Designing a minibinder against a TonB C-terminal domain-containing protein

The target was a TonB C-terminal domain-containing protein, shown here as what may be a single domain of it.

Target sequence: MKRLLFMAALLLTAAYSRAQQTMAFPFQGGKDVMMDFFKKNVVIPEELKKTKATGTAVLKFTADPKGAIKKIVVYYADDYTIAVPFIDALKKSDRKWIIPDDEKLHDFVISFTVNLIMPDGKASAATQKQVYDSYRQRKPIWASNPVPLDMTTLLPAIITTY

The site combined a strand surface, a helix carrying Tyr132 and Tyr135, and a loop-rich stretch around Trp142 and Pro146. The binder was a helical protein of 88 residues.

Starting design: AIRLLEFLQILFKGDDKVEREFRKLFRLFEELRDKIESGDFTKKEKKKLIEKIKKKHKKFMKTVKNKTIRELFEIFFSSMIDFYFRFF

Nothing here was measured: every structure and every outcome was a prediction. Each variant was made from the baseline, the best design up to that point, and compared with it. All swaps were in the binder. The starting design had no reliable placement on the target.

Variant 1. Phe7 to Val, Asp15 to Gln, Lys65 to Gln and Leu72 to Ile together underperformed in silico. The swaps trimmed a ring from helix 1, neutralized two loop charges and reshaped a side chain in helix 4. The binder still lacked a convincing pose, so contacts offered no explanation.

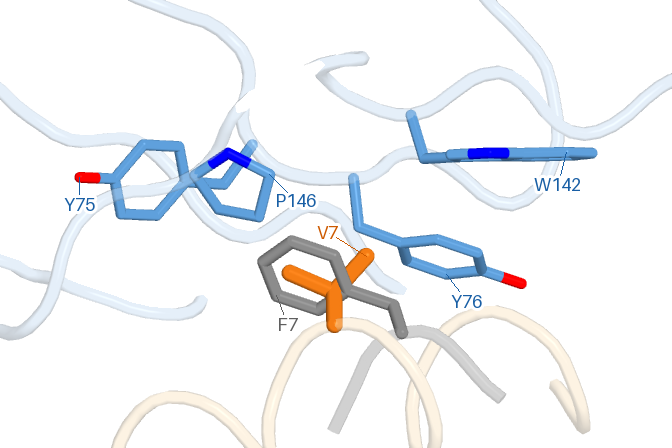
Phe7 to Val near target Tyr75, Tyr76, Trp142 and Pro146, with the old side chain gray, the new one orange and target residues blue. The close-ups each come from a single predicted structure, whose polar contacts are dashed; a bond that most other predictions lack is treated as absent in the text.

Variant 2. Arg3 to Leu, Gly14 to Ala, Phe83 to Leu and Tyr84 to Ala were computed to be unfavorable. Helix 4 gave up two aromatic rings, but with the docking still uncertain, no swap could be blamed.

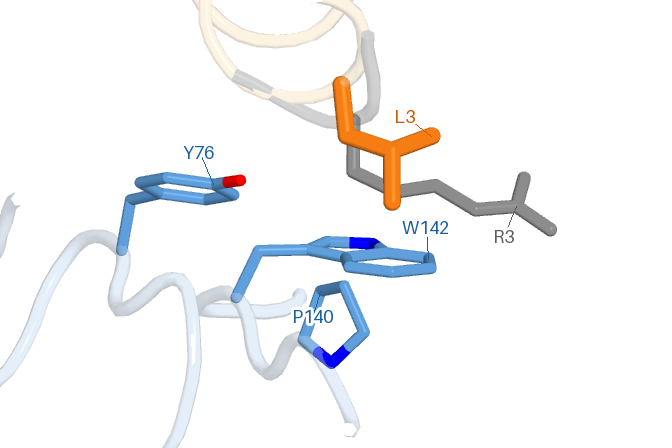
Arg3 to Leu near target Tyr76, Pro140 and Trp142.

Variant 3. Phe12 to Trp, Lys13 to Asp, Thr63 to Ser and Tyr84 to Ser gave what was expected to be a weaker binder. Again there was no dependable interface to interpret, and the starting design remained the baseline.

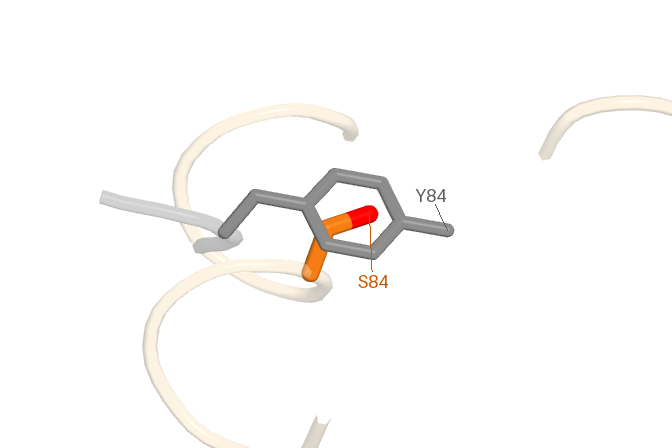
Tyr84 to Ser, with the old binder laid onto the new pose and no target residue close enough to draw.

Variant 4. Leu4 to Met, Leu11 to Phe, Arg33 to Glu and Arg86 to Ile outperformed the baseline in silico, and a credible pose emerged. In helix 1, Met4 lay against target Thr56 and Tyr76, with a backbone hydrogen bond to the latter, while Phe11 covered target Pro146 and Leu149. Glu33 in helix 2 leaned on and hydrogen-bonded to target Tyr135, and Ile86 in helix 4 grazed target Met118 and Gly121. Nonpolar packing and an acceptor for the tyrosine hydroxyl plausibly both helped, though no swap was isolated. All four were carried forward.

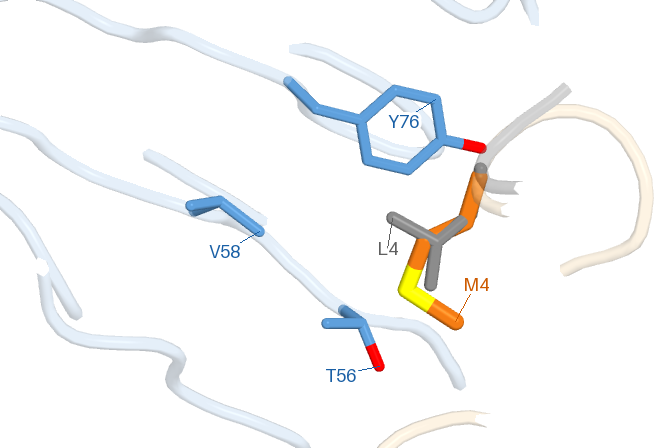
Leu4 to Met near target Thr56, Val58 and Tyr76.

Variant 5. Phe83 to Met with Tyr84 to Ser was computed to be unfavorable. In helix 4, Met83 kept the phenylalanine's contacts with target Val131 and Tyr135 but lost Thr54, and Ser84 did not replace the tyrosine's hydrogen bond to target Tyr135. Binder Glu33 lost its bond to that residue too, and binder Glu37 its salt bridge to target Arg136. Removing both rings may have loosened the grip on the target's helix.

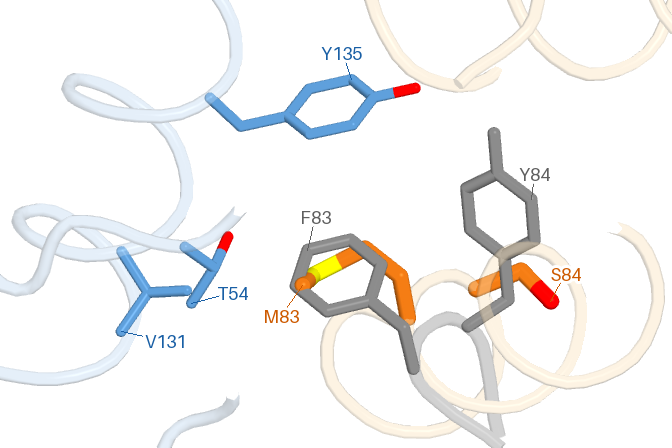
Phe83 to Met and Tyr84 to Ser near target Thr54, Val131 and Tyr135.

Variant 6. Ile36 to Leu produced what was expected to be a stronger binder, and became the baseline. Either side chain only brushed target Tyr132 from helix 2, so the benefit was probably indirect. The binder's far end resettled: Ile86 gained packing on target Val131 and a backbone hydrogen bond to target Gln128, which Phe87 now also touched. Some contacts went, including the bond from binder Tyr84 to target Tyr135, which was evidently dispensable.

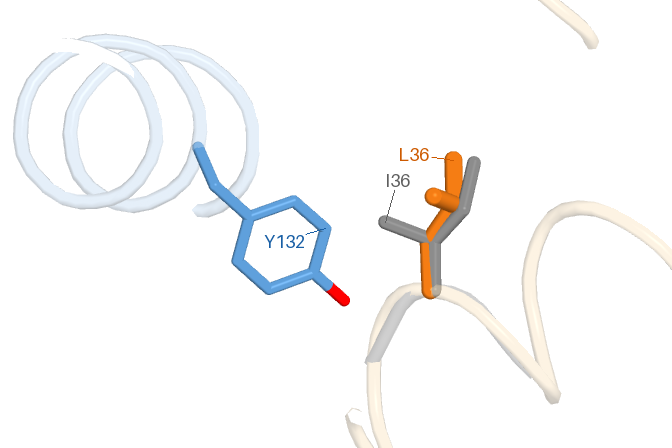
Ile36 to Leu near target Tyr132.

Variant 7. Arg3 to Phe, Ile10 to Tyr, Leu36 to Met and Glu71 to Leu underperformed badly in silico. Arg3 had rested on target Tyr76, Pro140 and Trp142, and Ile10 on target Pro146, while the other two made only glancing contacts. Afterward no trustworthy pose remained. New rings may have crowded the binding face of helix 1, but the cause could not be separated out.

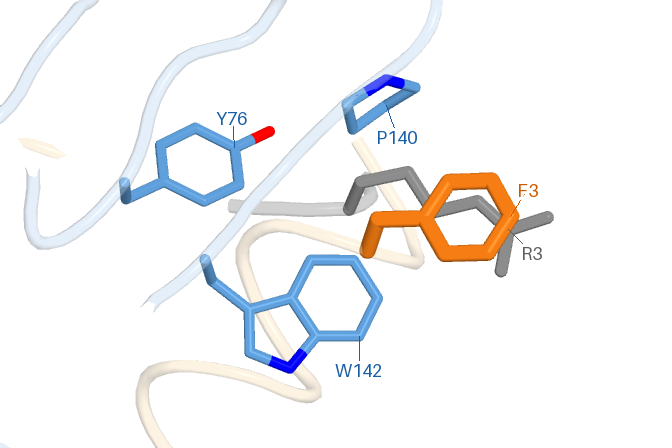
Arg3 to Phe near target Tyr76, Pro140 and Trp142.

Variant 8. Phe83 to Leu, on its own, was computed to be strongly unfavorable. Leucine kept target Tyr135 but traded Val131 for Thr54, and binder Phe87 slid from target Gln128 toward Tyr135. Being hydrophobic was apparently not enough here, and a broad, flat ring seemed to fit the target's helix better.

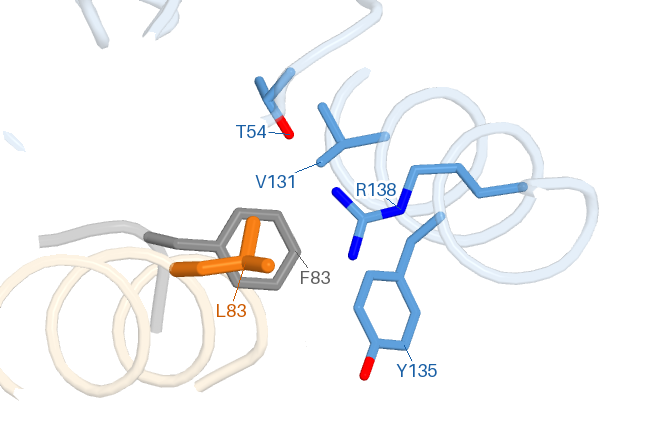
Phe83 to Leu near target Thr54, Val131, Tyr135 and Arg138.

Variant 9. With Leu72 to Phe and Ser79 to Gln, the design outperformed the baseline in silico. Leu72 had reached only target Leu154, whereas the ring also met Val58, Val109 and Leu149. Ser79 had skimmed target Thr56 and Thr113, while glutamine packed against Thr113 and hydrogen-bonded to target Asn115. Both larger side chains seemed to fill room between helix 4 and the target's strands, and the pair was kept.

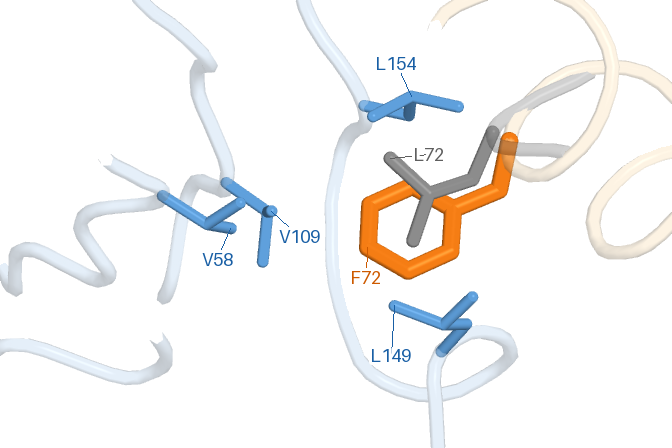
Leu72 to Phe near target Val58, Val109, Leu149 and Leu154.

Variant 10. Phe83 to Ser and Phe88 to Met were expected to make a much weaker binder. The terminal position barely reached target Gln128 either way, but Ser83 lost the ring's hold on target Val131 and Tyr135. Binder Ile86 also let go of target Met118 and Gln128. This fitted the earlier evidence for a ring at position 83.

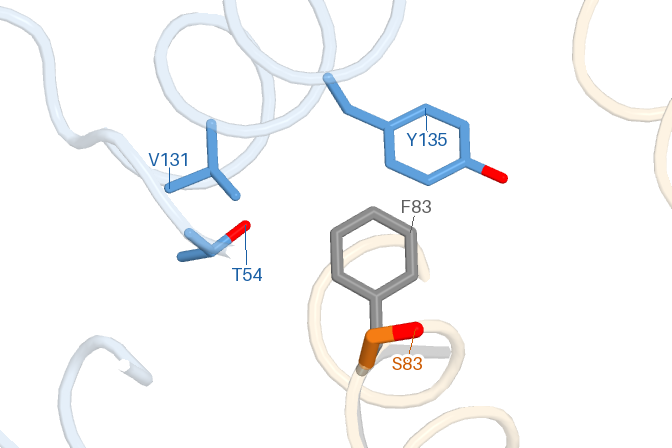
Phe83 to Ser near target Thr54, Val131 and Tyr135.

Variant 11. Arg3 to Asp, Glu37 to Ala, Ile69 to Thr and Phe76 to Leu were computed to be highly favorable, and formed the new baseline. Asp3 retained the arginine's contacts with target Pro140 and Trp142 and added target Tyr76. Positions 37 and 69 stayed marginal, beside target Tyr132 and Leu149 respectively. Binder Leu76 kept target Val58 but gave up Thr56 and Ser111. These contacts hardly explained so large a gain, although an acidic residue near the start of a helix often stabilizes it.

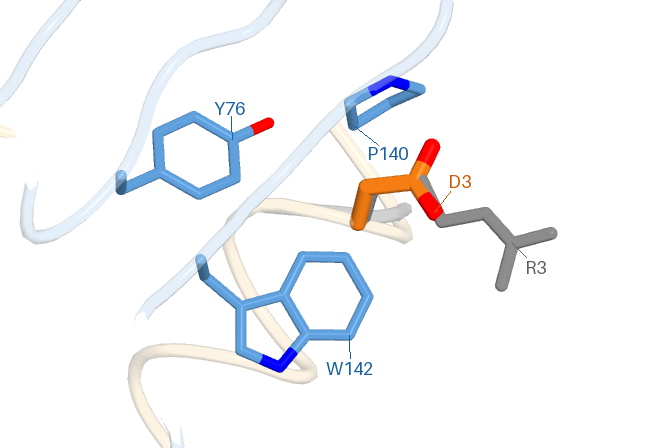
Arg3 to Asp near target Tyr76, Pro140 and Trp142.

Variant 12. Glu6 to Lys underperformed in silico. The glutamate in helix 1 had lain against target Trp142, whereas lysine found no lasting partner. Binder Ile10 also left target Ser144, and binder Phe72 shifted from target Val58 toward Ile110 and Ser111. The charge reversal may have unsettled how helix 1 sat on the target's loop.

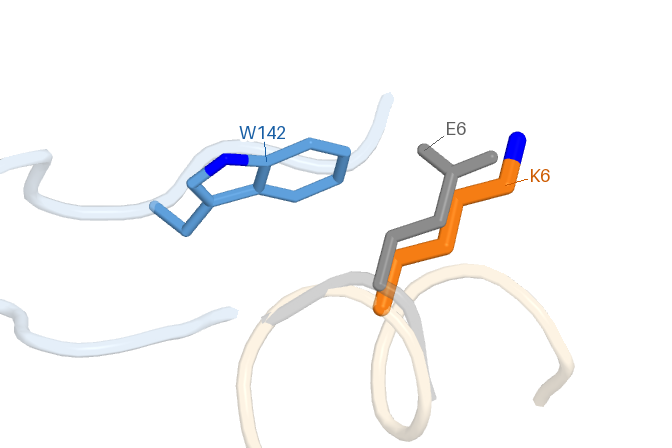
Glu6 to Lys near target Trp142.

Variant 13. Ala1 to Met plus Val18 to Ala was expected to yield a far weaker binder. Position 1 kept its backbone hydrogen bond to target Tyr135, and position 18 had no steady target contact in either form. Yet the pose shifted: despite some new packing elsewhere, binder Asp3 and Glu6 came off target Trp142, and binder Gln79 off target Thr113.

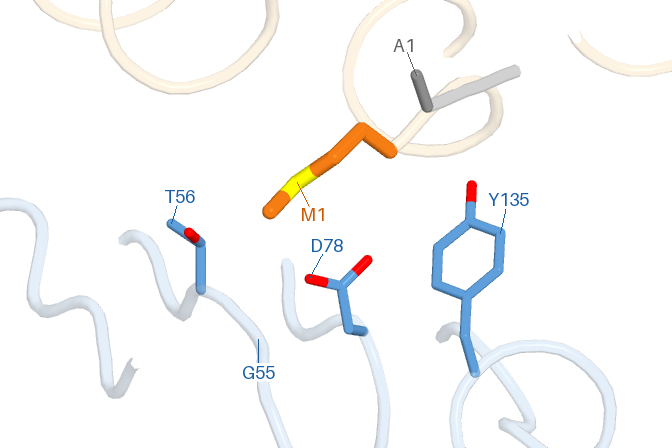
Ala1 to Met near target Gly55, Thr56, Asp78 and Tyr135.

Variant 14. Leu36 to Ile, Phe72 to Val, Leu76 to Phe and Phe87 to Val underperformed by a wide margin in silico. Ile36 pressed closer to target Tyr132, and binder Phe76 regained target Ser111. However, Val72 fell short of target Val58, Val87 lost target Gln128, and the backbone bond from binder Ile86 disappeared. Replacing two rings with short, branched side chains plausibly cost more than the added contacts returned.

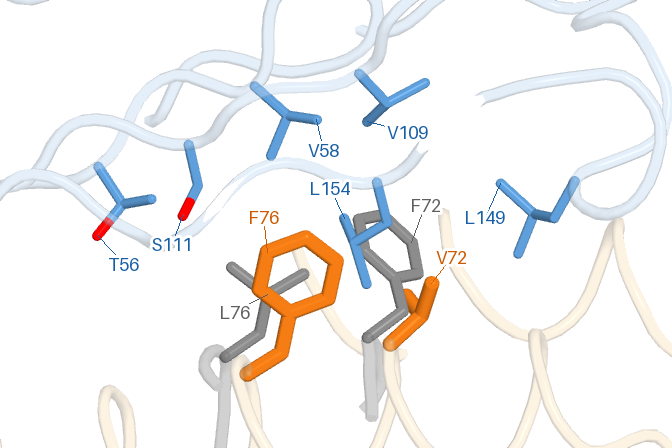
Phe72 to Val and Leu76 to Phe near target Val58, Ser111, Leu149 and Leu154.

Variant 15. Phe11 to Ile and Gln79 to Met were computed to be very unfavorable. Phe11 had covered target Pro146 and Leu149, and Gln79 had lain on target Thr113 and Ile159. With both replaced, the binder could no longer be placed reliably. Losing the ring, the polar amide or both could have been responsible.

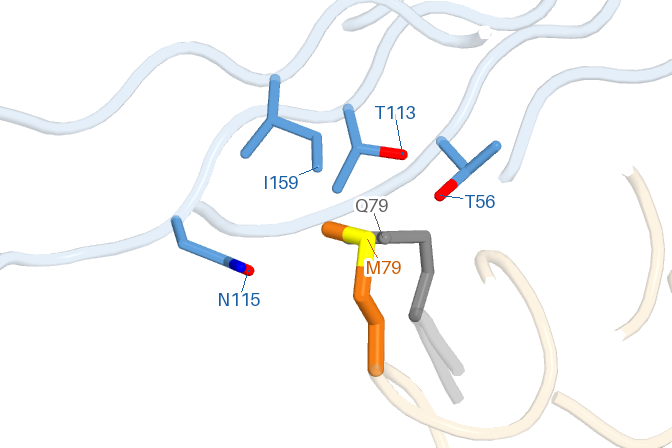
Gln79 to Met near target Thr56, Thr113, Asn115 and Ile159.

Variant 16. Ala1 to Met, this time alone, was expected to give a much weaker binder. The backbone bond to target Tyr135 survived, but binder Ile10 lost target Ser144, and binder Ile86 lost target Gln128 and Val131. The swap was thus harmful without Val18 to Ala, perhaps because a longer side chain at the terminus nudged the whole binder.

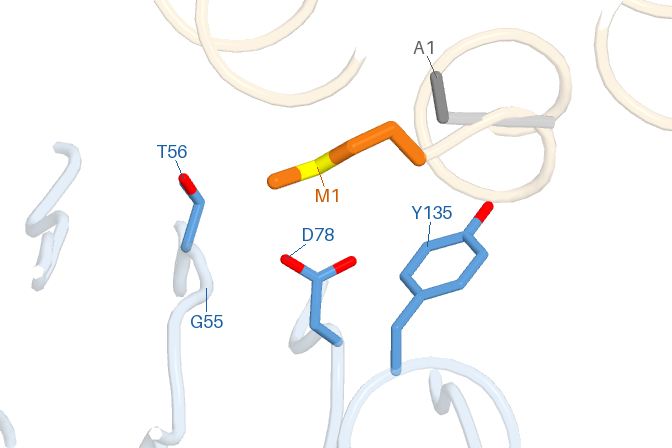
Ala1 to Met near target Gly55, Thr56, Asp78 and Tyr135.

The best design overall was variant 11, which also carried the swaps from variants 4, 6 and 9. It far outperformed the starting design in silico, with a confidently predicted interface.

Final design: AIDMLEFLQIFFKGDDKVEREFRKLFRLFEELEDKLASGDFTKKEKKKLIEKIKKKHKKFMKTVKNKTTREFFEILFSQMIDFYFIFF

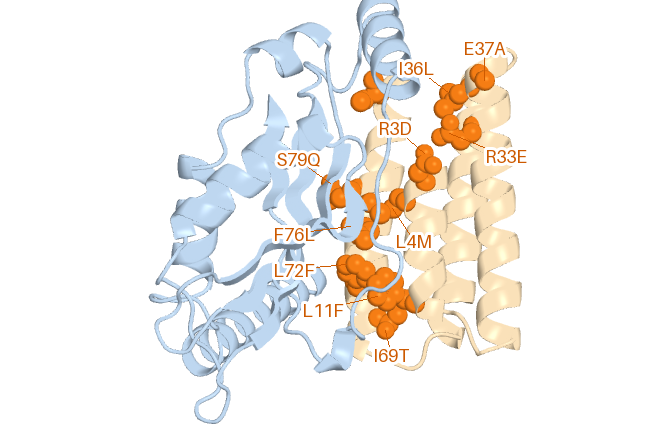
The final complex, with the target pale blue, the binder pale orange and side chains that differ from the start as orange spheres.

The predictions favored a largely nonpolar interface carried by helices 1 and 4. In helix 1, Met4 and Phe7 met the target's Tyr76, acidic Asp3 and Glu6 lay against its Trp142, and Ile10 and Phe11 covered its Pro146. In helix 4, an aromatic Phe72 spanned target Val58, Leu149 and Leu154, supported by the smaller Leu76 and the long, polar Gln79. Binder Phe83, Ile86 and Phe87 held the target's helix from Gln128 to Tyr135. Binder Glu33 and Asn66 added hydrogen bonds to target Tyr135 and Asp150, respectively.

Single swaps gave the firmest guidance, favoring a small alanine over methionine at binder position 1, glutamate over lysine at 6, leucine over isoleucine at 36 and phenylalanine over leucine at 83. Less directly, the predictions argued against adding rings at binder positions 3 and 10, or trading those at 11, 72 and 87 for short, branched side chains.